The target is a Roadblock/LC7 domain-containing protein from Chloroflexota. Its binding site is a helical surface rich in small side chains, bordered by loops.

Target sequence: MADVYRIEILEARLRELTEIMPSIWETVIVSSDGFVVAAYPPPVMDDLFRDASTSQVAAMAASLMALGDQTLTRLEHGHMRRMLIEGSNGVIVIYPINRSAALAVLVDSHSAKLGLVLHAIARASDTFAKYLPD

The starting design, a helical minibinder of 66 residues: DALTEHQERMLSAHLSKFVSTGGSPRAYNSFLAVARFVAQSNPKLAEKWEKRFEKEAKRIERRRRR

The site's helical part includes target S55, Q56, A59, M60, A62, S63, A66, L67 and Q70, while loops supply S32, D33, G34, F35 and M45. The binder faces it with its first two helices. All structures and binding effects here are computed, not measured.

Does F37W help or harm predicted binding? It helps. In the binder's second helix, F37 rests against target A59, M60 and S63. Tryptophan keeps those contacts and adds a hydrogen bond to S63, so the gain probably comes from a broad ring that also carries a polar NH. W37 is carried forward.

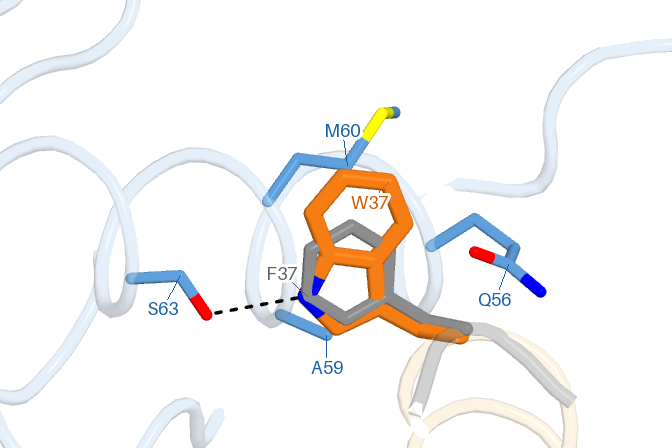
F37W beside target Q56, A59, M60 and S63, with the old side chain gray, the new one orange and target residues blue. The close-ups each come from a single predicted structure, whose polar contacts are dashed; the description keeps to bonds found in a majority of the models.

Is the binder predicted to be worse after A33P than the best design so far? Yes, far worse. Binder A33, in the second helix, lies against target S55 and Q56. Proline keeps both and adds target A52, and the first helix gains contacts too. Proline lacks a backbone NH, however, and may distort its helix or crowd the site. Alanine stays.

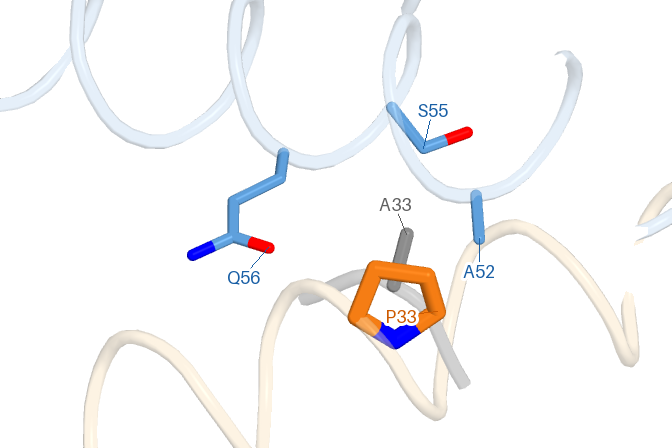
A33P beside target A52, S55 and Q56.

Is predicted binding lost with Q7H? No, it is gained. Binder Q7, in the first helix, has no lasting partner, whereas histidine hydrogen-bonds to target S63. Binder M10 also gains contact with target A59 and A62, suggesting that the compact polar ring helps seat the helix. H7 is kept.

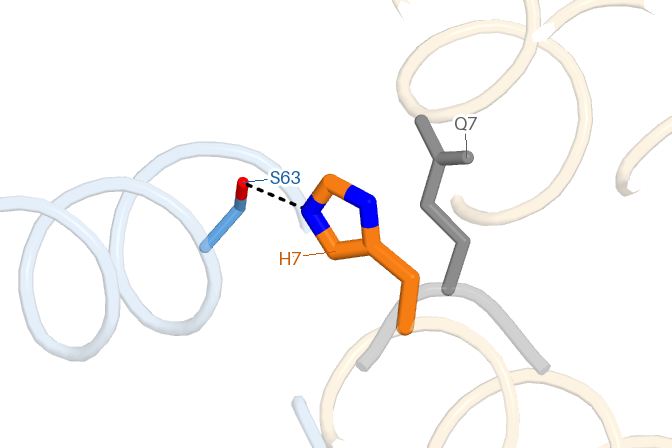
Q7H beside target S63.

Is the E50R variant expected to bind more tightly than the best design so far? No, predicted binding is essentially unchanged. Neither side chain makes steady contact with the target from this spot in the binder's third helix, which likely explains why reversing the charge matters little. E50 stays.

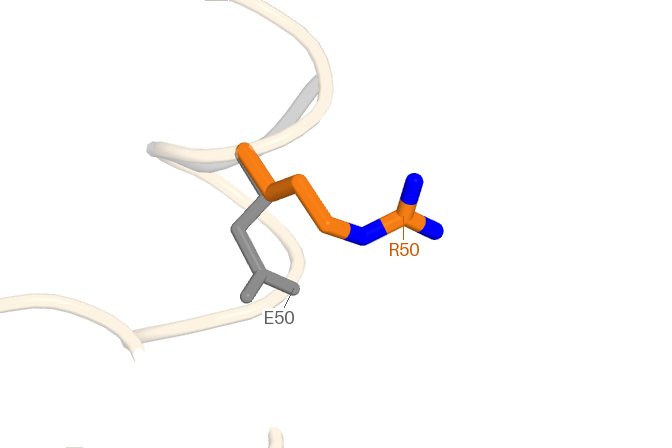
E50R, with no target residue close enough to be drawn.

Do L3I, R26H and A33V together help or harm modelled binding? They harm it greatly. In the binder's first helix, I3 keeps leucine's contact with target L67 and adds A66. In the second, H26 trades arginine's salt bridge with target D51 for a hydrogen bond and loses a bond to the target's P43 backbone. V33 still meets target S55 and Q56, but binder P25 leaves target M45. The lost charge pair or valine's branched bulk could be responsible, though this round cannot separate the substitutions. None is kept.

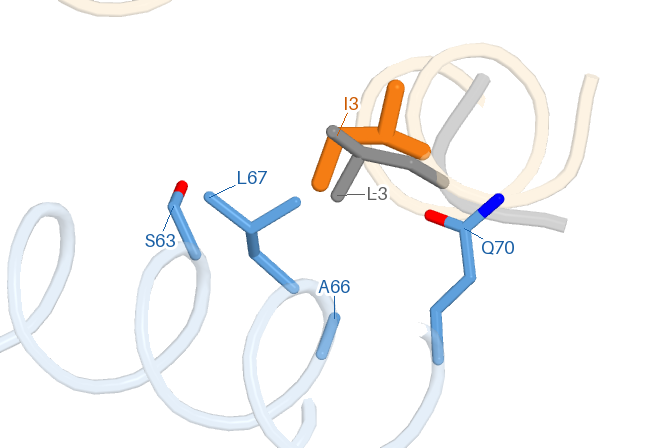
L3I beside target S63, A66, L67 and Q70.

Does H6K make a worse predicted binder than the best design so far? No, it does about the same. In the binder's first helix, lysine preserves histidine's hydrogen bond to the target's S32 backbone and its contact with A66. Contact with target A62 goes, as does that between binder L3 and target L67. Either hydrogen-bond donor seems adequate, and the substitution is not adopted in this round.

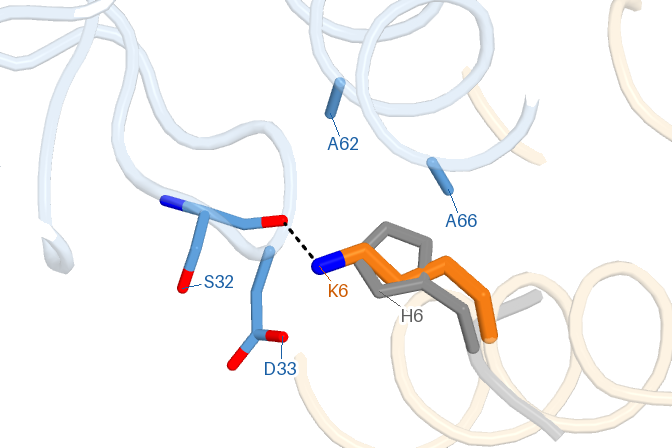
H6K beside target S32, D33, A62 and A66.

Is computed binding lost with A13I? Yes, it declines sharply. Binder A13, in the first helix, sits against target loop residues D33 and F35. Isoleucine touches both too, but binder M10 loses target A59, as though the extra bulk wedges the helix away. Alanine stays.

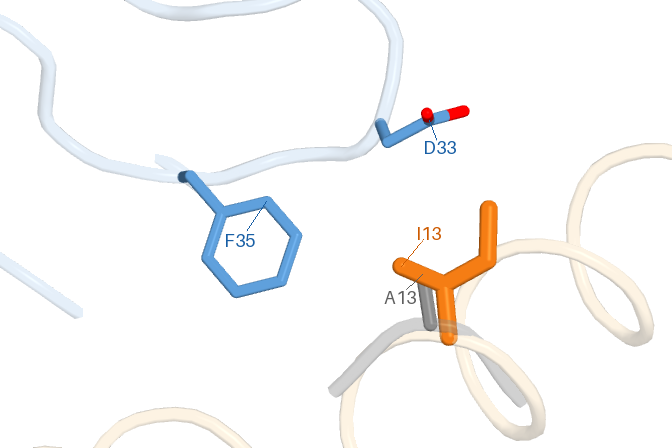
A13I beside target D33 and F35.

Is the A33L variant predicted to bind more tightly than the best design so far? No, far more weakly. Leucine touches target A52 and S55 where alanine touches S55 and Q56. Binder P25 also loses target M45, and binder N29 loses its hydrogen bond to target D51. Together with the proline and valine results, this suggests room for only a small residue. A33 is retained.

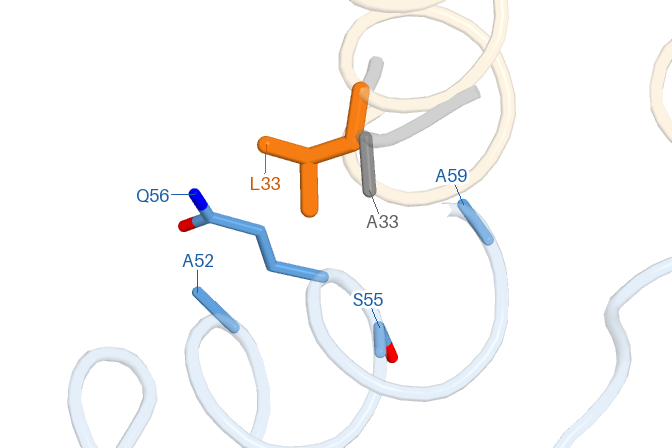
A33L beside target A52, S55, Q56 and A59.

Does A13W help or harm predicted binding? It harms it severely. Alanine fits against target D33 and F35, but the tryptophan variant cannot be placed reliably on the target, so its contacts are unknown. Crowding would explain both this and the isoleucine result. A13 remains.

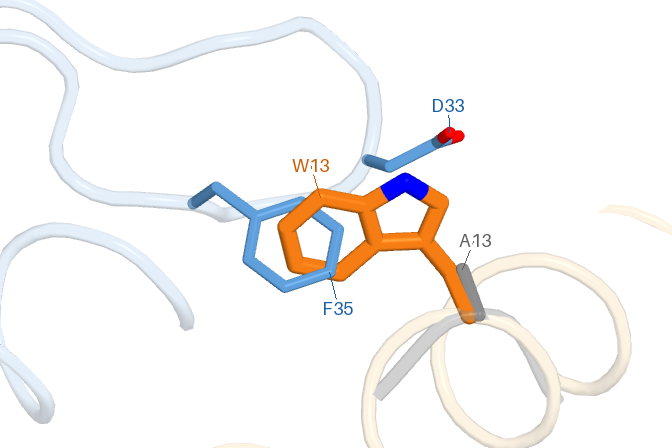
A13W laid onto the earlier design's pose, beside target D33 and F35.

Is the binder expected to be worse after L3V than the best design so far? No, it is predicted to bind about the same. Near the start of the binder's first helix, valine keeps leucine's contact with target L67 and adds Q70. This edge seems to tolerate a shorter nonpolar side chain without rewarding it. L3 stays.

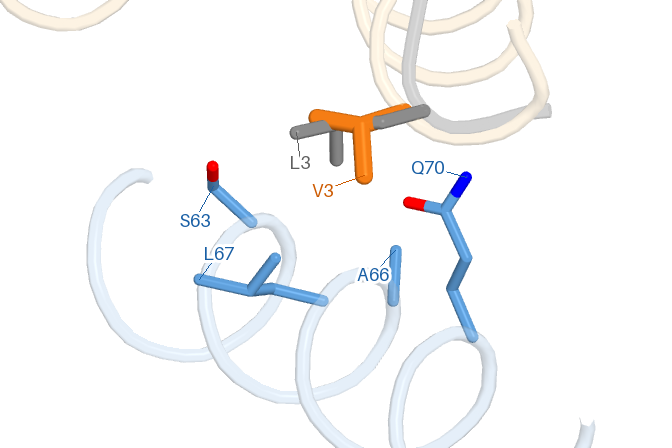
L3V beside target S63, A66, L67 and Q70.

Is modelled binding lost with H7R? Yes, it falls steeply. Histidine's hydrogen bond to target S63 disappears, arginine finds no stable partner, and binder M10 loses target A59 and A62. Like the original glutamine, flexible arginine seems unable to hold a polar group where the ring does. H7 stays.

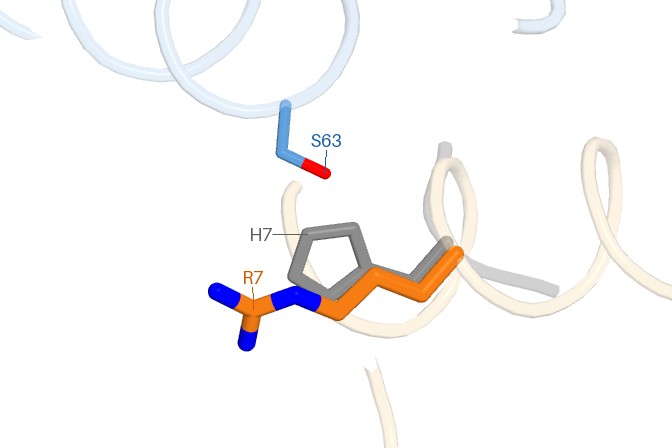
H7R beside target S63.

With A2V, H6K and R36D, is the binder predicted to bind more tightly than the best design so far? Yes, it is. At the tip of the first helix, V2 rests against target Q70, which alanine only grazes. K6 retains histidine's bond to the target's S32 backbone and its contacts with A62 and A66. In the second helix, D36 hydrogen-bonds to target Q56, where arginine has no steady partner.

Binder L3 also gains target S63, and the binder's A33 backbone bonds to target Q56, though binder P25 slips from target M45. A short acidic side chain plausibly suits the amide of Q56, but no substitution can take sole credit, and H6K alone made little difference. All three are carried forward.

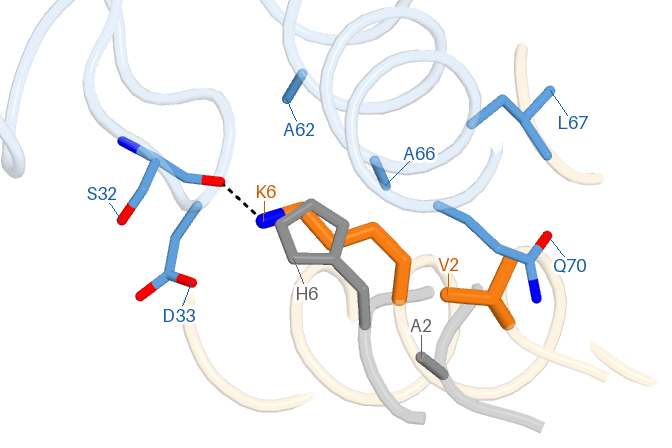
H6K and A2V beside target S32, D33, A62, A66, L67 and Q70.

Do K6Q, H14P and P25D help or harm computed binding? They harm it greatly. Beforehand, binder K6 bonds to the target's S32 backbone, binder H14 bonds to its D33 backbone and touches F35, and binder P25 brushes its M45. The variant has no dependable modelled position to compare. Proline within the first helix is a plausible culprit, but its effect is not isolated. None is kept.

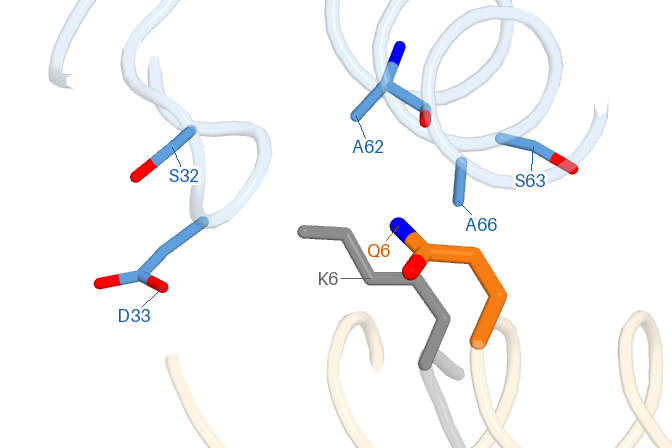
K6Q beside target S32, D33, A62, S63 and A66.

Does R9S make a worse predicted binder than the best design so far? No, it fares about the same. In the binder's first helix, arginine's salt bridge with target D33 becomes a hydrogen bond from serine, so a neutral polar partner appears sufficient. R9 stays.

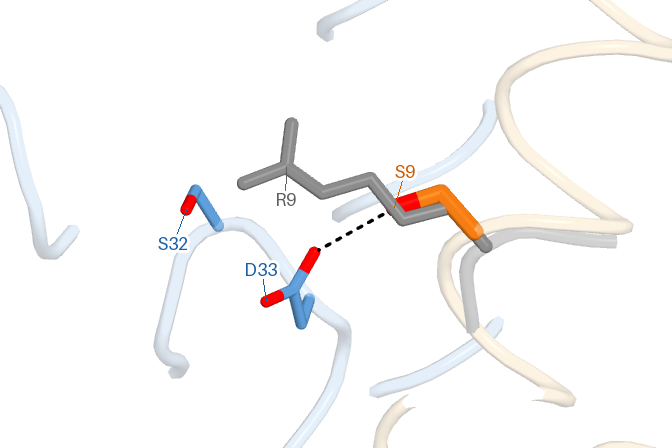
R9S beside target S32 and D33.

Is predicted binding lost with V2S? No, it is preserved. Serine replaces valine's nonpolar contact with target Q70 with a hydrogen bond. That may offset losses elsewhere, as binder L3 leaves target S63, binder K6 leaves target A62, and the binder's A33 backbone stops bonding to target Q56. V2 is retained.

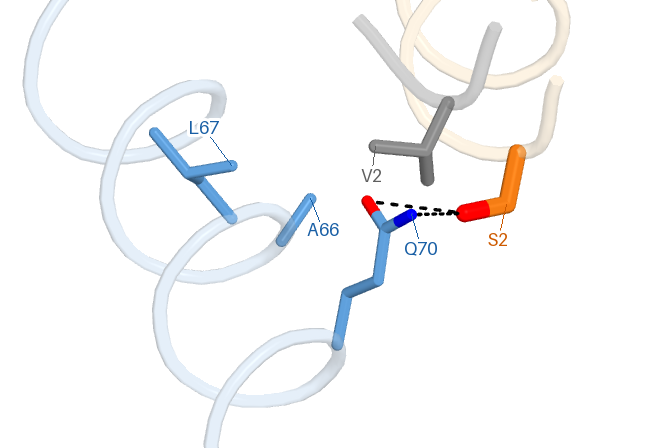
V2S beside target A66, L67 and Q70.

Is the variant with V2H, P25L and D36E expected to bind more tightly than the best design so far? No, its predicted binding is weaker. Binder H2 still meets target Q70, and L25 lies against target M45 more fully than proline does. However, E36 only skims target Q56, losing aspartate's hydrogen bond, and binder L3 and K6 lose target S63 and A62, respectively. The longer acid may fit poorly, though the other substitutions could contribute. None is kept.

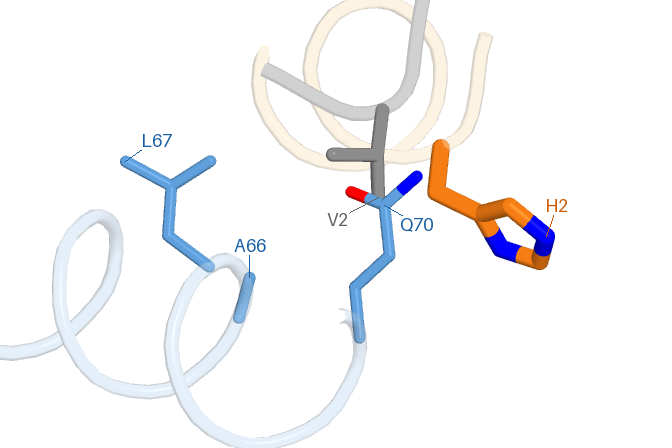
V2H beside target A66, L67 and Q70.

Does K6L help or harm modelled binding? It harms it. Leucine touches target S63, giving up lysine's bond to the S32 backbone and its contacts with A62 and A66. Binder M10 loses target A62 as well. Unlike histidine and lysine, leucine has no side-chain hydrogen-bond donor, which probably explains the decline. K6 stays.

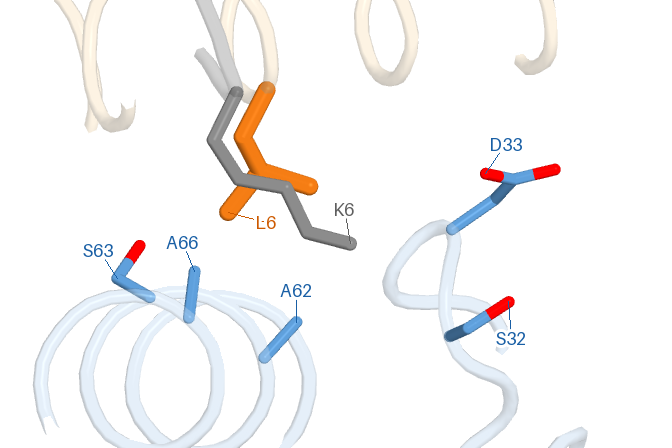
K6L beside target S32, D33, A62, S63 and A66.

The best design overall carries A2V, H6K, Q7H, R36D and F37W. It is predicted to bind far better than the starting design, with a confidently modelled interface.

Final sequence: DVLTEKHERMLSAHLSKFVSTGGSPRAYNSFLAVADWVAQSNPKLAEKWEKRFEKEAKRIERRRRR

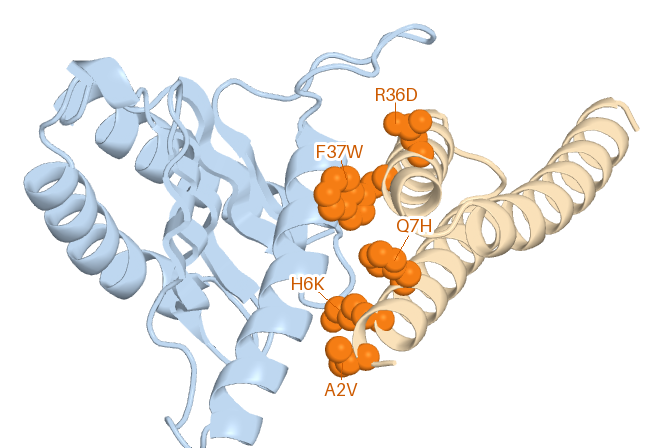
The final complex, with the target pale blue, the binder pale orange and side chains that differ from the start as orange spheres.

Against this target, the predictions favor a binder that combines close packing with well-placed hydrogen bonds. The clearest preferences are for rings that bond to target S63: histidine at binder position 7 and tryptophan at 37, which also covers target A59 and M60. Binder position 6 favors a donor, histidine or lysine, for the target's S32 backbone. Aspartate at binder position 36 appears to suit target Q56, although it is never tested alone. Binder M10, H14 and K17 line the target's D33 and F35, but their individual importance is also untested.

Binder positions 2, 3 and 9 tolerate the smaller side chains tried singly, and distant position 50 tolerates a charge reversal. The predictions favor keeping alanine at binder positions 13 and 33, and avoiding bulk there, proline inside the contacting helices, arginine at 7 and leucine at 6.